Editing a minibinder against a Haematospirillum protein

The target was an isochorismatase-like domain-containing protein from Haematospirillum.

Target sequence: MRAQVQDSVLFIIDVQEGRCPVVDNPRKVIFNCARLLRGASIFGIPAIVTELCPDIFGPVMPDLRDLLSDYLPVARRTLSCMADQDKHSVTTQLAGRNVRSVIVGGVEAHVSVLQTVLDLMAADYRVYVVSDACSSRHVDEEQAAMARMQALGCQIVTTEMLLFEWVGTADSPVFRTLVDSLIR

Starting minibinder: MRYRSFAESMSEEELQEFVDWMIERMAKDATPEDFERVAKWLLFFIEDAFDEAERKMFEKMYEKLLELKSQ

In silico complex, binder last:
């Protein structure tokens, strides 16, 4: 199933100053998460950025913070973003929206990303994991996490695959903007 | 296949460019408290480094951070 603009939300998980530098190819992760955030803004897709224990690991990387009109990350201490049920939690924000599809990027693929994806799937969301916007400290951990999520029915996509699914047609009024600013 | 750090995949020139890129972003609009926080993370990353290439990468980041702080 292709991703649909009207029922999607974008999750960017834990791309924080105290976590991101130790993953494999952090520039690629930051670059592609930024492309996803810009694409979400172009298409009017809500985005939620998260922080694990920000008192320890600091804020989301500035490349991503600077793309948000209001920097309102969902902070938590649980590995899964779905485990917290408070007023401002991811689960509460999803319940307040018409969401069917969740688009996921961030770190680490085998820890917070994996556990969040498993919980989203258990709650019957259609989950798209953007593999080139995710990473782990070790490539083998990332590869095993992606294979596990795919085997459980998760949609493994790349950033460009996702952006082109959102645009849907070369006749879209935003097609030129997408190609010129996010693809090339 | 053994674990390989990202740092091990880069030439010396690529590594220095990446170090500059990363630290300039983490230090953008940095307060004195931000510099202290980043320094603590870098010292921890150095201590916890997986291999020599990763350790050298974080040591270069720490040196770059101190250079920017002195400006």
């Amino acid at each position: 199933m292709r991703a649909q603009v009207q029922d999607s939300v974008l999750f960017i998980i834990d791309v924080q100053e105290g976590r991101c530098p130790v993953v494999d190819n952090p520039r690629k992760v930051i670059f592609n998460c930024a492309r996803l955030l810009r694409g979400a803004s172009i298409f009017g897709i809500p985005a939620i950025v998260t922080e694990l224990c920000p008192d320890i690991f600091g804020p989301v990387m500035p490349d991503l913070r600077d793309l948000l009109s209001d920097y309102l990350p969902v902070a938590r201490r649980t590995l899964s973003c779905m485990a917290d049920q408070d007023k401002h939690s991811v689960t509460t924000q999803l319940a307040g929206r018409n969401v069917r599809s969740v688009i996921v990027g961030g770190v680490e693929a085998h820890v917070s990303v994996l556990q969040t994806v498993l919980d989203l799937m258990a709650a019957d969301y259609r989950v798209y994991v953007v593999s080139d916007a995710c990473s782990s400290r070790h490539v083998d951990e990332e590869q095993a996490a992606m294979a596990r999520m795919q085997a459980l029915g998760c949609q493994i996509v790349t950033t460009e695959m996702l952006l082109f699914e959102w645009v849907g047609t070369a006749d879209s009024p935003v097609f030129r903007t997408l190609v010129d600013s996010l693809i090339r | 296949m053994r674990y390989r750090s990202f740092a091990e995949s880069m030439s010396e020139e690529e590594l220095q460019e990446f170090v500059d890129w990363m630290i300039e972003r983490m230090a953008k609009d940095a307060t004195p408290e931000d510099f202290e926080r980043v320094a603590k993370w870098l010292l921890f990353f150095i201590e916890d480094a997986f291999d020599e290439a990763e350790r050298k990468m974080f040591e270069k980041m720490y040196e770059k951070l101190l250079e920017l702080k002195s400006q």

All structures and outcomes described here were computed by a prediction model rather than measured, and real binding may differ.

Round 1 made four edits to the starting binder: Y3F, A49I, F50A and F58L. The variant ranked far lower and could not be placed reliably on the target. Originally, the binder's Tyr3 and Phe50 had rested against the target's His138, Ala49 had grazed target Arg137, and Phe58 had covered target Pro21 and Val22. Losing two aromatic rings may have cost too much packing, but no single edit could be blamed.

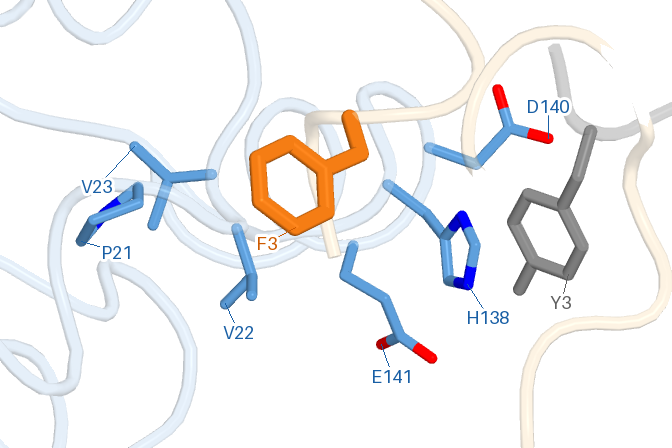
Y3F near target Pro21, Val22, His138 and Asp140, with the old side chain in gray, the new one in orange and target residues in blue. Here and below, any dashes link polar atoms that lie close in one sampled model; the text goes by what most predictions agree on, which may be fewer bonds.

Round 2 tried F50E alone, and the result ranked higher than the start. In this binder loop, phenylalanine had simply leaned on target His138. Glutamate kept that contact, added a hydrogen bond to the histidine and formed a salt bridge with target Arg137, so an acid seemed a better match for this polar patch. Binder Tyr3 meanwhile traded target His138 for Val139 and Gln143. This became the working design.

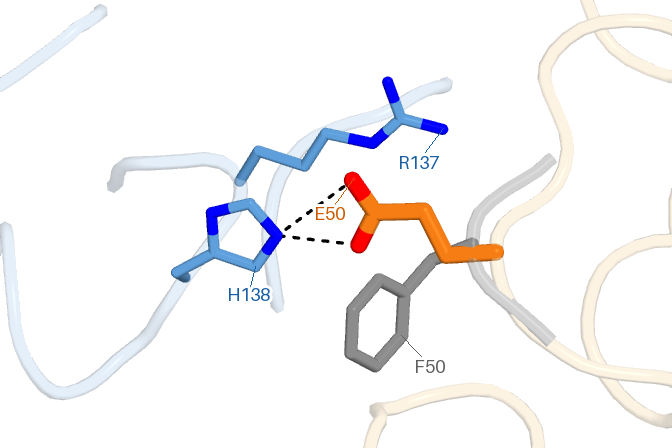
F50E beside target Arg137 and His138.

With F18E, the binder in round 3 was predicted to bind far more weakly. Phe18, on its first helix, had lain against target Pro26 and Arg27. Glutamate could in principle pair with that arginine, but no dependable binding arrangement emerged, suggesting that the ring supplied nonpolar packing this version of the binder needed. The edit was dropped.

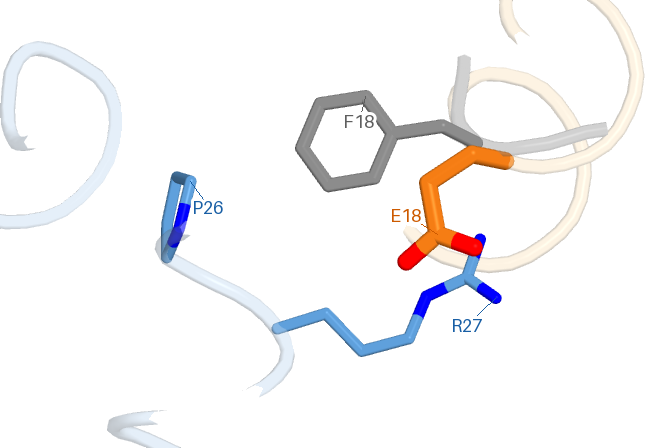
F18E beside target Pro26 and Arg27.

Round 4 combined E50Q and E54F and ranked higher. Both binder glutamates had formed salt bridges with target Arg137. Now Gln50 had no consistent partner, while Phe54, on the third helix, lay against target Val22 and Arg137. The binder also shifted, bringing its Met22 and Met26 onto target Met61 and its Phe45 onto target Phe57, although Met22 left target Pro26 and Tyr3 lost its recent gains. The added nonpolar contact plausibly outweighed the lost charge pairs. Both edits were kept.

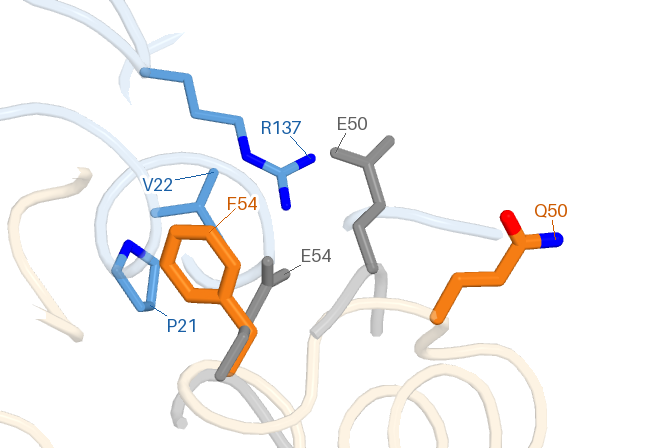
E54F and E50Q with target Pro21, Val22 and Arg137.

R2G, in round 5, ranked lower than the working design and was discarded. Neither arginine nor glycine made lasting contact with the target from this position, so local contacts did not explain the result. Farther away, binder Met26 lost touch with target Met61, and binder Lys28 lost a salt bridge to target Asp66.

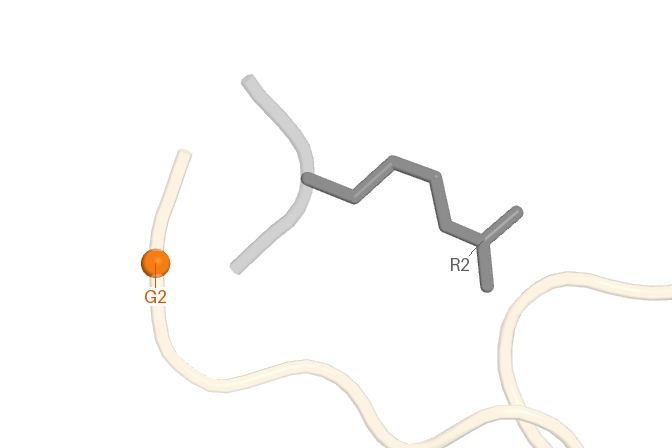
R2G on the binder, with no target residue close enough to draw.

Round 6 paired F6R with W41I, and predicted binding became tighter. Binder Phe6 had sat against target Asp24, Asn25 and Pro26. Arginine retained much of that packing and added hydrogen bonds to the backbone of target Pro21 and Val23, which a phenylalanine side chain cannot make. On the second helix, Trp41 had touched target Glu17 and Gly18, whereas the smaller isoleucine met target Gly58. Elsewhere, binder Phe45 gained target Gly18 and binder Phe58 gained target Pro21, while binder Phe18 left target Arg27. The hydrogen bonds may have helped, but the edits were not tested separately. Both entered the working design.

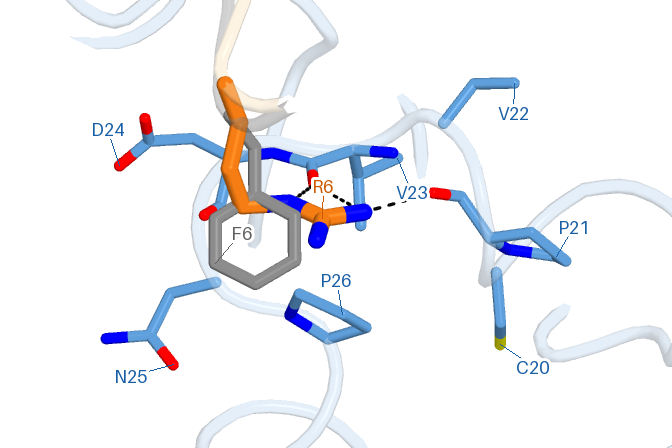
F6R alongside the target stretch from Cys20 to Pro26.

In round 7, F18T and R37Y produced a variant that ranked far lower. Binder Phe18 had been covering target Pro21 and Pro26. Binder Arg37, on the second helix, had formed a salt bridge with target Glu17 and touched Pro59, despite the like charge of nearby target Arg65. The new complex was too uncertain to read, but losing the ring, the charge pair or both could explain the drop.

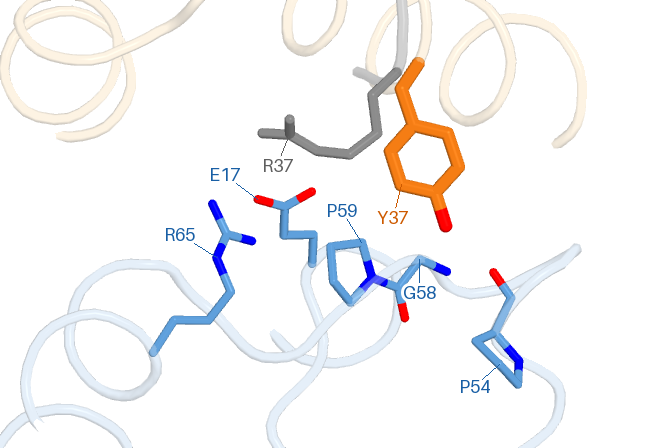
R37Y among target Glu17, Pro54, Gly58, Pro59 and Arg65.

Round 8 changed the same positions with F18L and R37N, and predicted binding was again far weaker, with no trustworthy placement. Leucine is nonpolar but lacks the broad face that phenylalanine had offered the target's prolines, and the short, neutral asparagine could not replace a salt bridge to target Glu17. Either loss might have mattered. The working design remained the one from round 6.

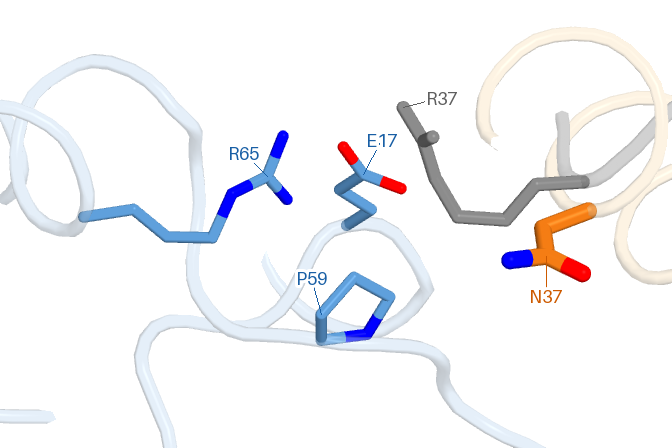
R37N with target Glu17, Pro59 and Arg65.

Round 9 brought F58S and M61I, which together ranked far lower and were not kept. On the binder's third helix, Phe58 had covered target Pro21 and Val22, and the binder's own Met61 had also touched that proline. The model found no convincing fit afterward. A small polar serine would probably leave this nonpolar patch exposed, though the branched isoleucine may also have fitted poorly.

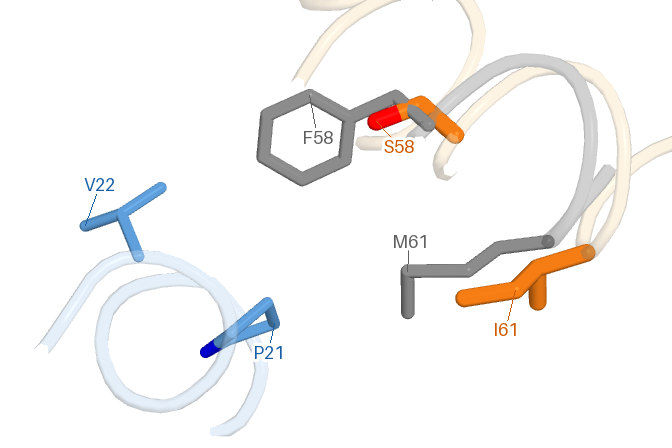
F58S and M61I beside target Pro21 and Val22.

The round 10 variant, carrying F44Y and F58A, was predicted to bind far more weakly and was set aside. Binder Phe44 had rested on target Ile56, where tyrosine would introduce a polar hydroxyl, and alanine removed the ring over target Pro21 and Val22. New contacts could not be assigned reliably. Three variants replacing Phe58 had now fared badly, which suggested that the ring mattered, although each carried other edits.

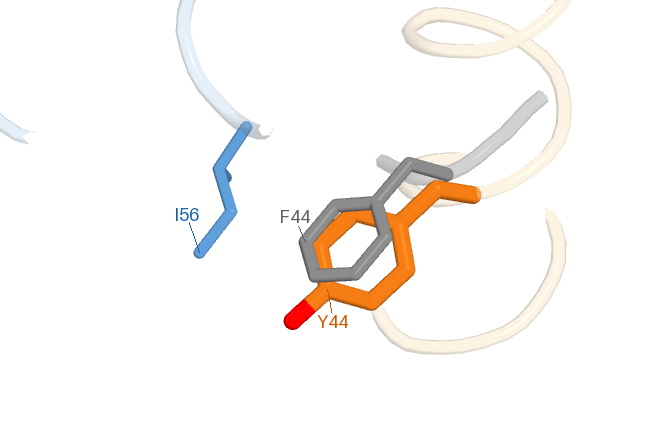
F44Y next to target Ile56.

Round 11 introduced Y3R, F18E, M22F and F45L, and the combination ranked higher. Like the tyrosine before it, binder Arg3 lay against target His138, but it also formed salt bridges with target Asp140 and Glu141. Glu18 gave up packing against the target's prolines and paired with target Arg27. Binder Phe22 kept methionine's contacts with target Pro21 and Met61 and extended to Cys20 and Pro26. Leu45 held on to target Gly18 but not Phe57, which binder Ile41 and Phe44 now reached.

The contrast with round 3, where F18E alone had ranked far lower, was instructive. One reading is that Phe22 took over the job of covering the prolines, freeing position 18 for a charge pair. Other positions had changed too, so that remained an inference. All four edits joined the working design.

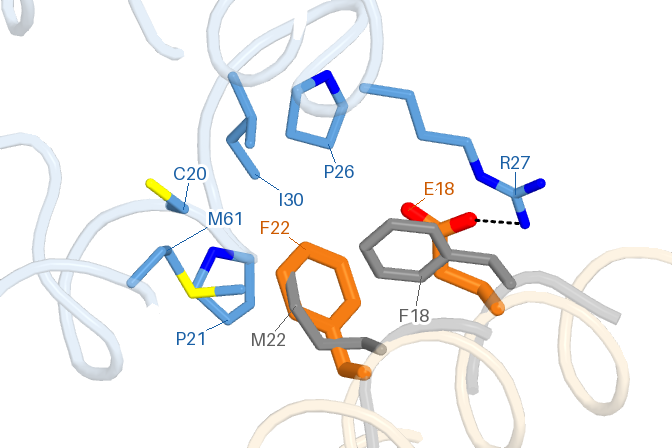
M22F and F18E with target Cys20, Pro21, Pro26, Arg27, Ile30 and Met61.

E18K and F22A followed in round 12 and ranked far lower. Lysine put a positive charge where binder Glu18 had paired with target Arg27, and alanine removed the ring lying among target Cys20, Pro21, Pro26 and Met61. Repulsion and lost packing were both plausible causes, but the variant's position on the target was unresolved. Neither edit was retained.

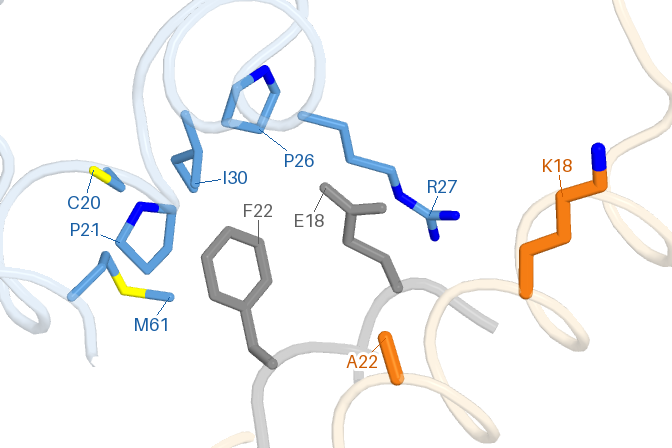
F22A and E18K near target Cys20, Pro21, Pro26, Arg27 and Met61.

Round 13 tested K28M with R37E, and the binder was predicted to bind far more weakly. Its Lys28 had touched target Pro62 and paired with Asp66, while its Arg37 had paired with target Glu17. Glutamate at position 37 might have suited target Arg65, but it would also face Glu17, and the edits together removed the positive partners of both acids. No credible complex emerged, and the working design stood.

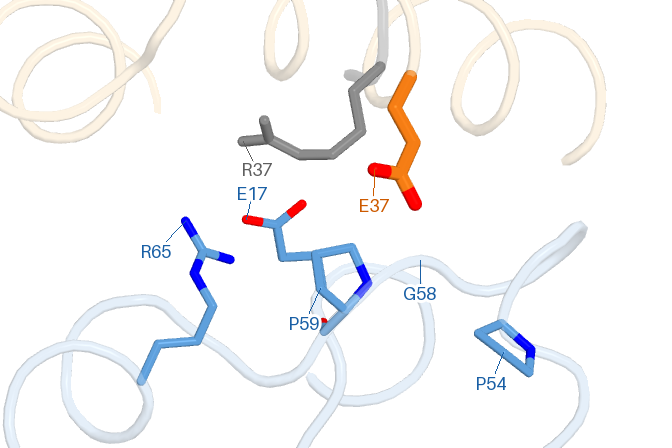
R37E among target Glu17, Pro54, Gly58, Pro59 and Arg65.

In round 14, R4M, W21Y, F44Y and L45F sent the ranking far lower and were rejected. Binder Arg4 had only brushed target His138, but Trp21 had spanned target Arg27, Ile30 and Phe31. Binder Phe44 had covered target Ile56 and Phe57, and Leu45 had met target Gly18. The two tyrosines may have suited these largely nonpolar contacts less well, though without a reliable structure the cause stayed open.

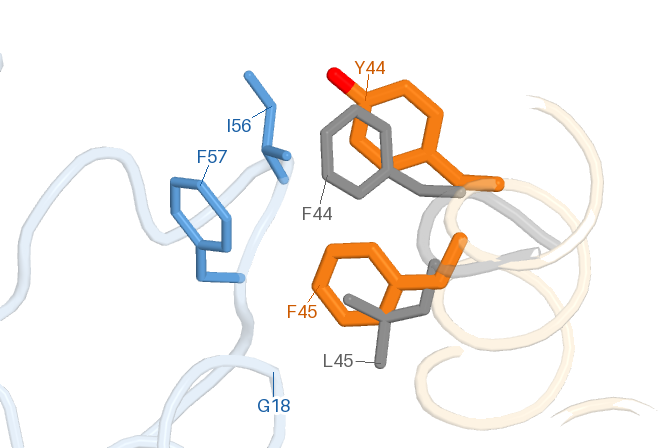
F44Y and L45F beside target Gly18, Ile56 and Phe57.

Round 15 made F22L and R37W, for which the model predicted far weaker binding and no clear placement. Leucine offered less surface than phenylalanine to the patch around target Pro21 and Pro26, and the bulky, neutral tryptophan could not keep the salt bridge to target Glu17. Either could have been responsible, and neither was carried forward.

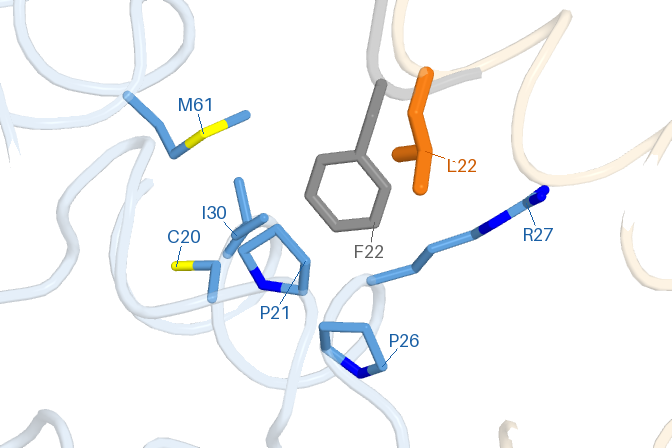
F22L with target Cys20, Pro21, Pro26, Arg27, Ile30 and Met61.

The best design overall came from round 11. It carried Y3R, F6R, F18E, M22F, W41I, F45L, F50Q and E54F, ranked far higher than the start and had a confidently predicted interface.

Final sequence: MRRRSRAESMSEEELQEEVDWFIERMAKDATPEDFERVAKILLFLIEDAQDEAFRKMFEKMYEKLLELKSQ

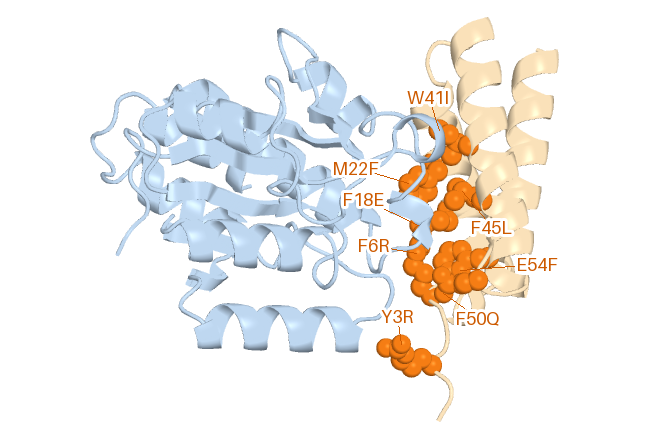
The whole final complex, with the target in pale blue, the binder in pale orange and side chains that differ from the start as orange spheres.

The predictions favored a binder that covered the target's nonpolar surface with aromatic side chains. Binder Phe22 lay over target Pro21, Pro26 and Met61, binder Phe58 over target Pro21 and Val22, and binder Phe54 against that same valine. Around them, binder Trp21 covered target Ile30 and Phe31, and binder Phe44 met target Ile56 and Phe57. Smaller nonpolar side chains sufficed at binder positions 41 and 45, near the target's Gly58 and Gly18.

Around that packing, the predictions favored matched polar partners. Binder Arg3 paired with target Asp140 and Glu141, Glu18 with target Arg27, Arg25 with target Asp63, Lys28 with target Asp66 and Arg37 with target Glu17, while Arg6 hydrogen bonded to the target's backbone. Salt bridges to target Arg137 were dispensable, and in the final model binder Gln50 offered it a hydrogen bond instead.

The changes to avoid, by these predictions, were shrinking binder Phe58, replacing Arg37, and leaving neither position 18 nor 22 with a ring for the target's prolines. Tyrosine at position 44 also appeared only in variants that ranked far lower. Most of these warnings came from combined edits, so they apply more firmly to those combinations than to any one residue.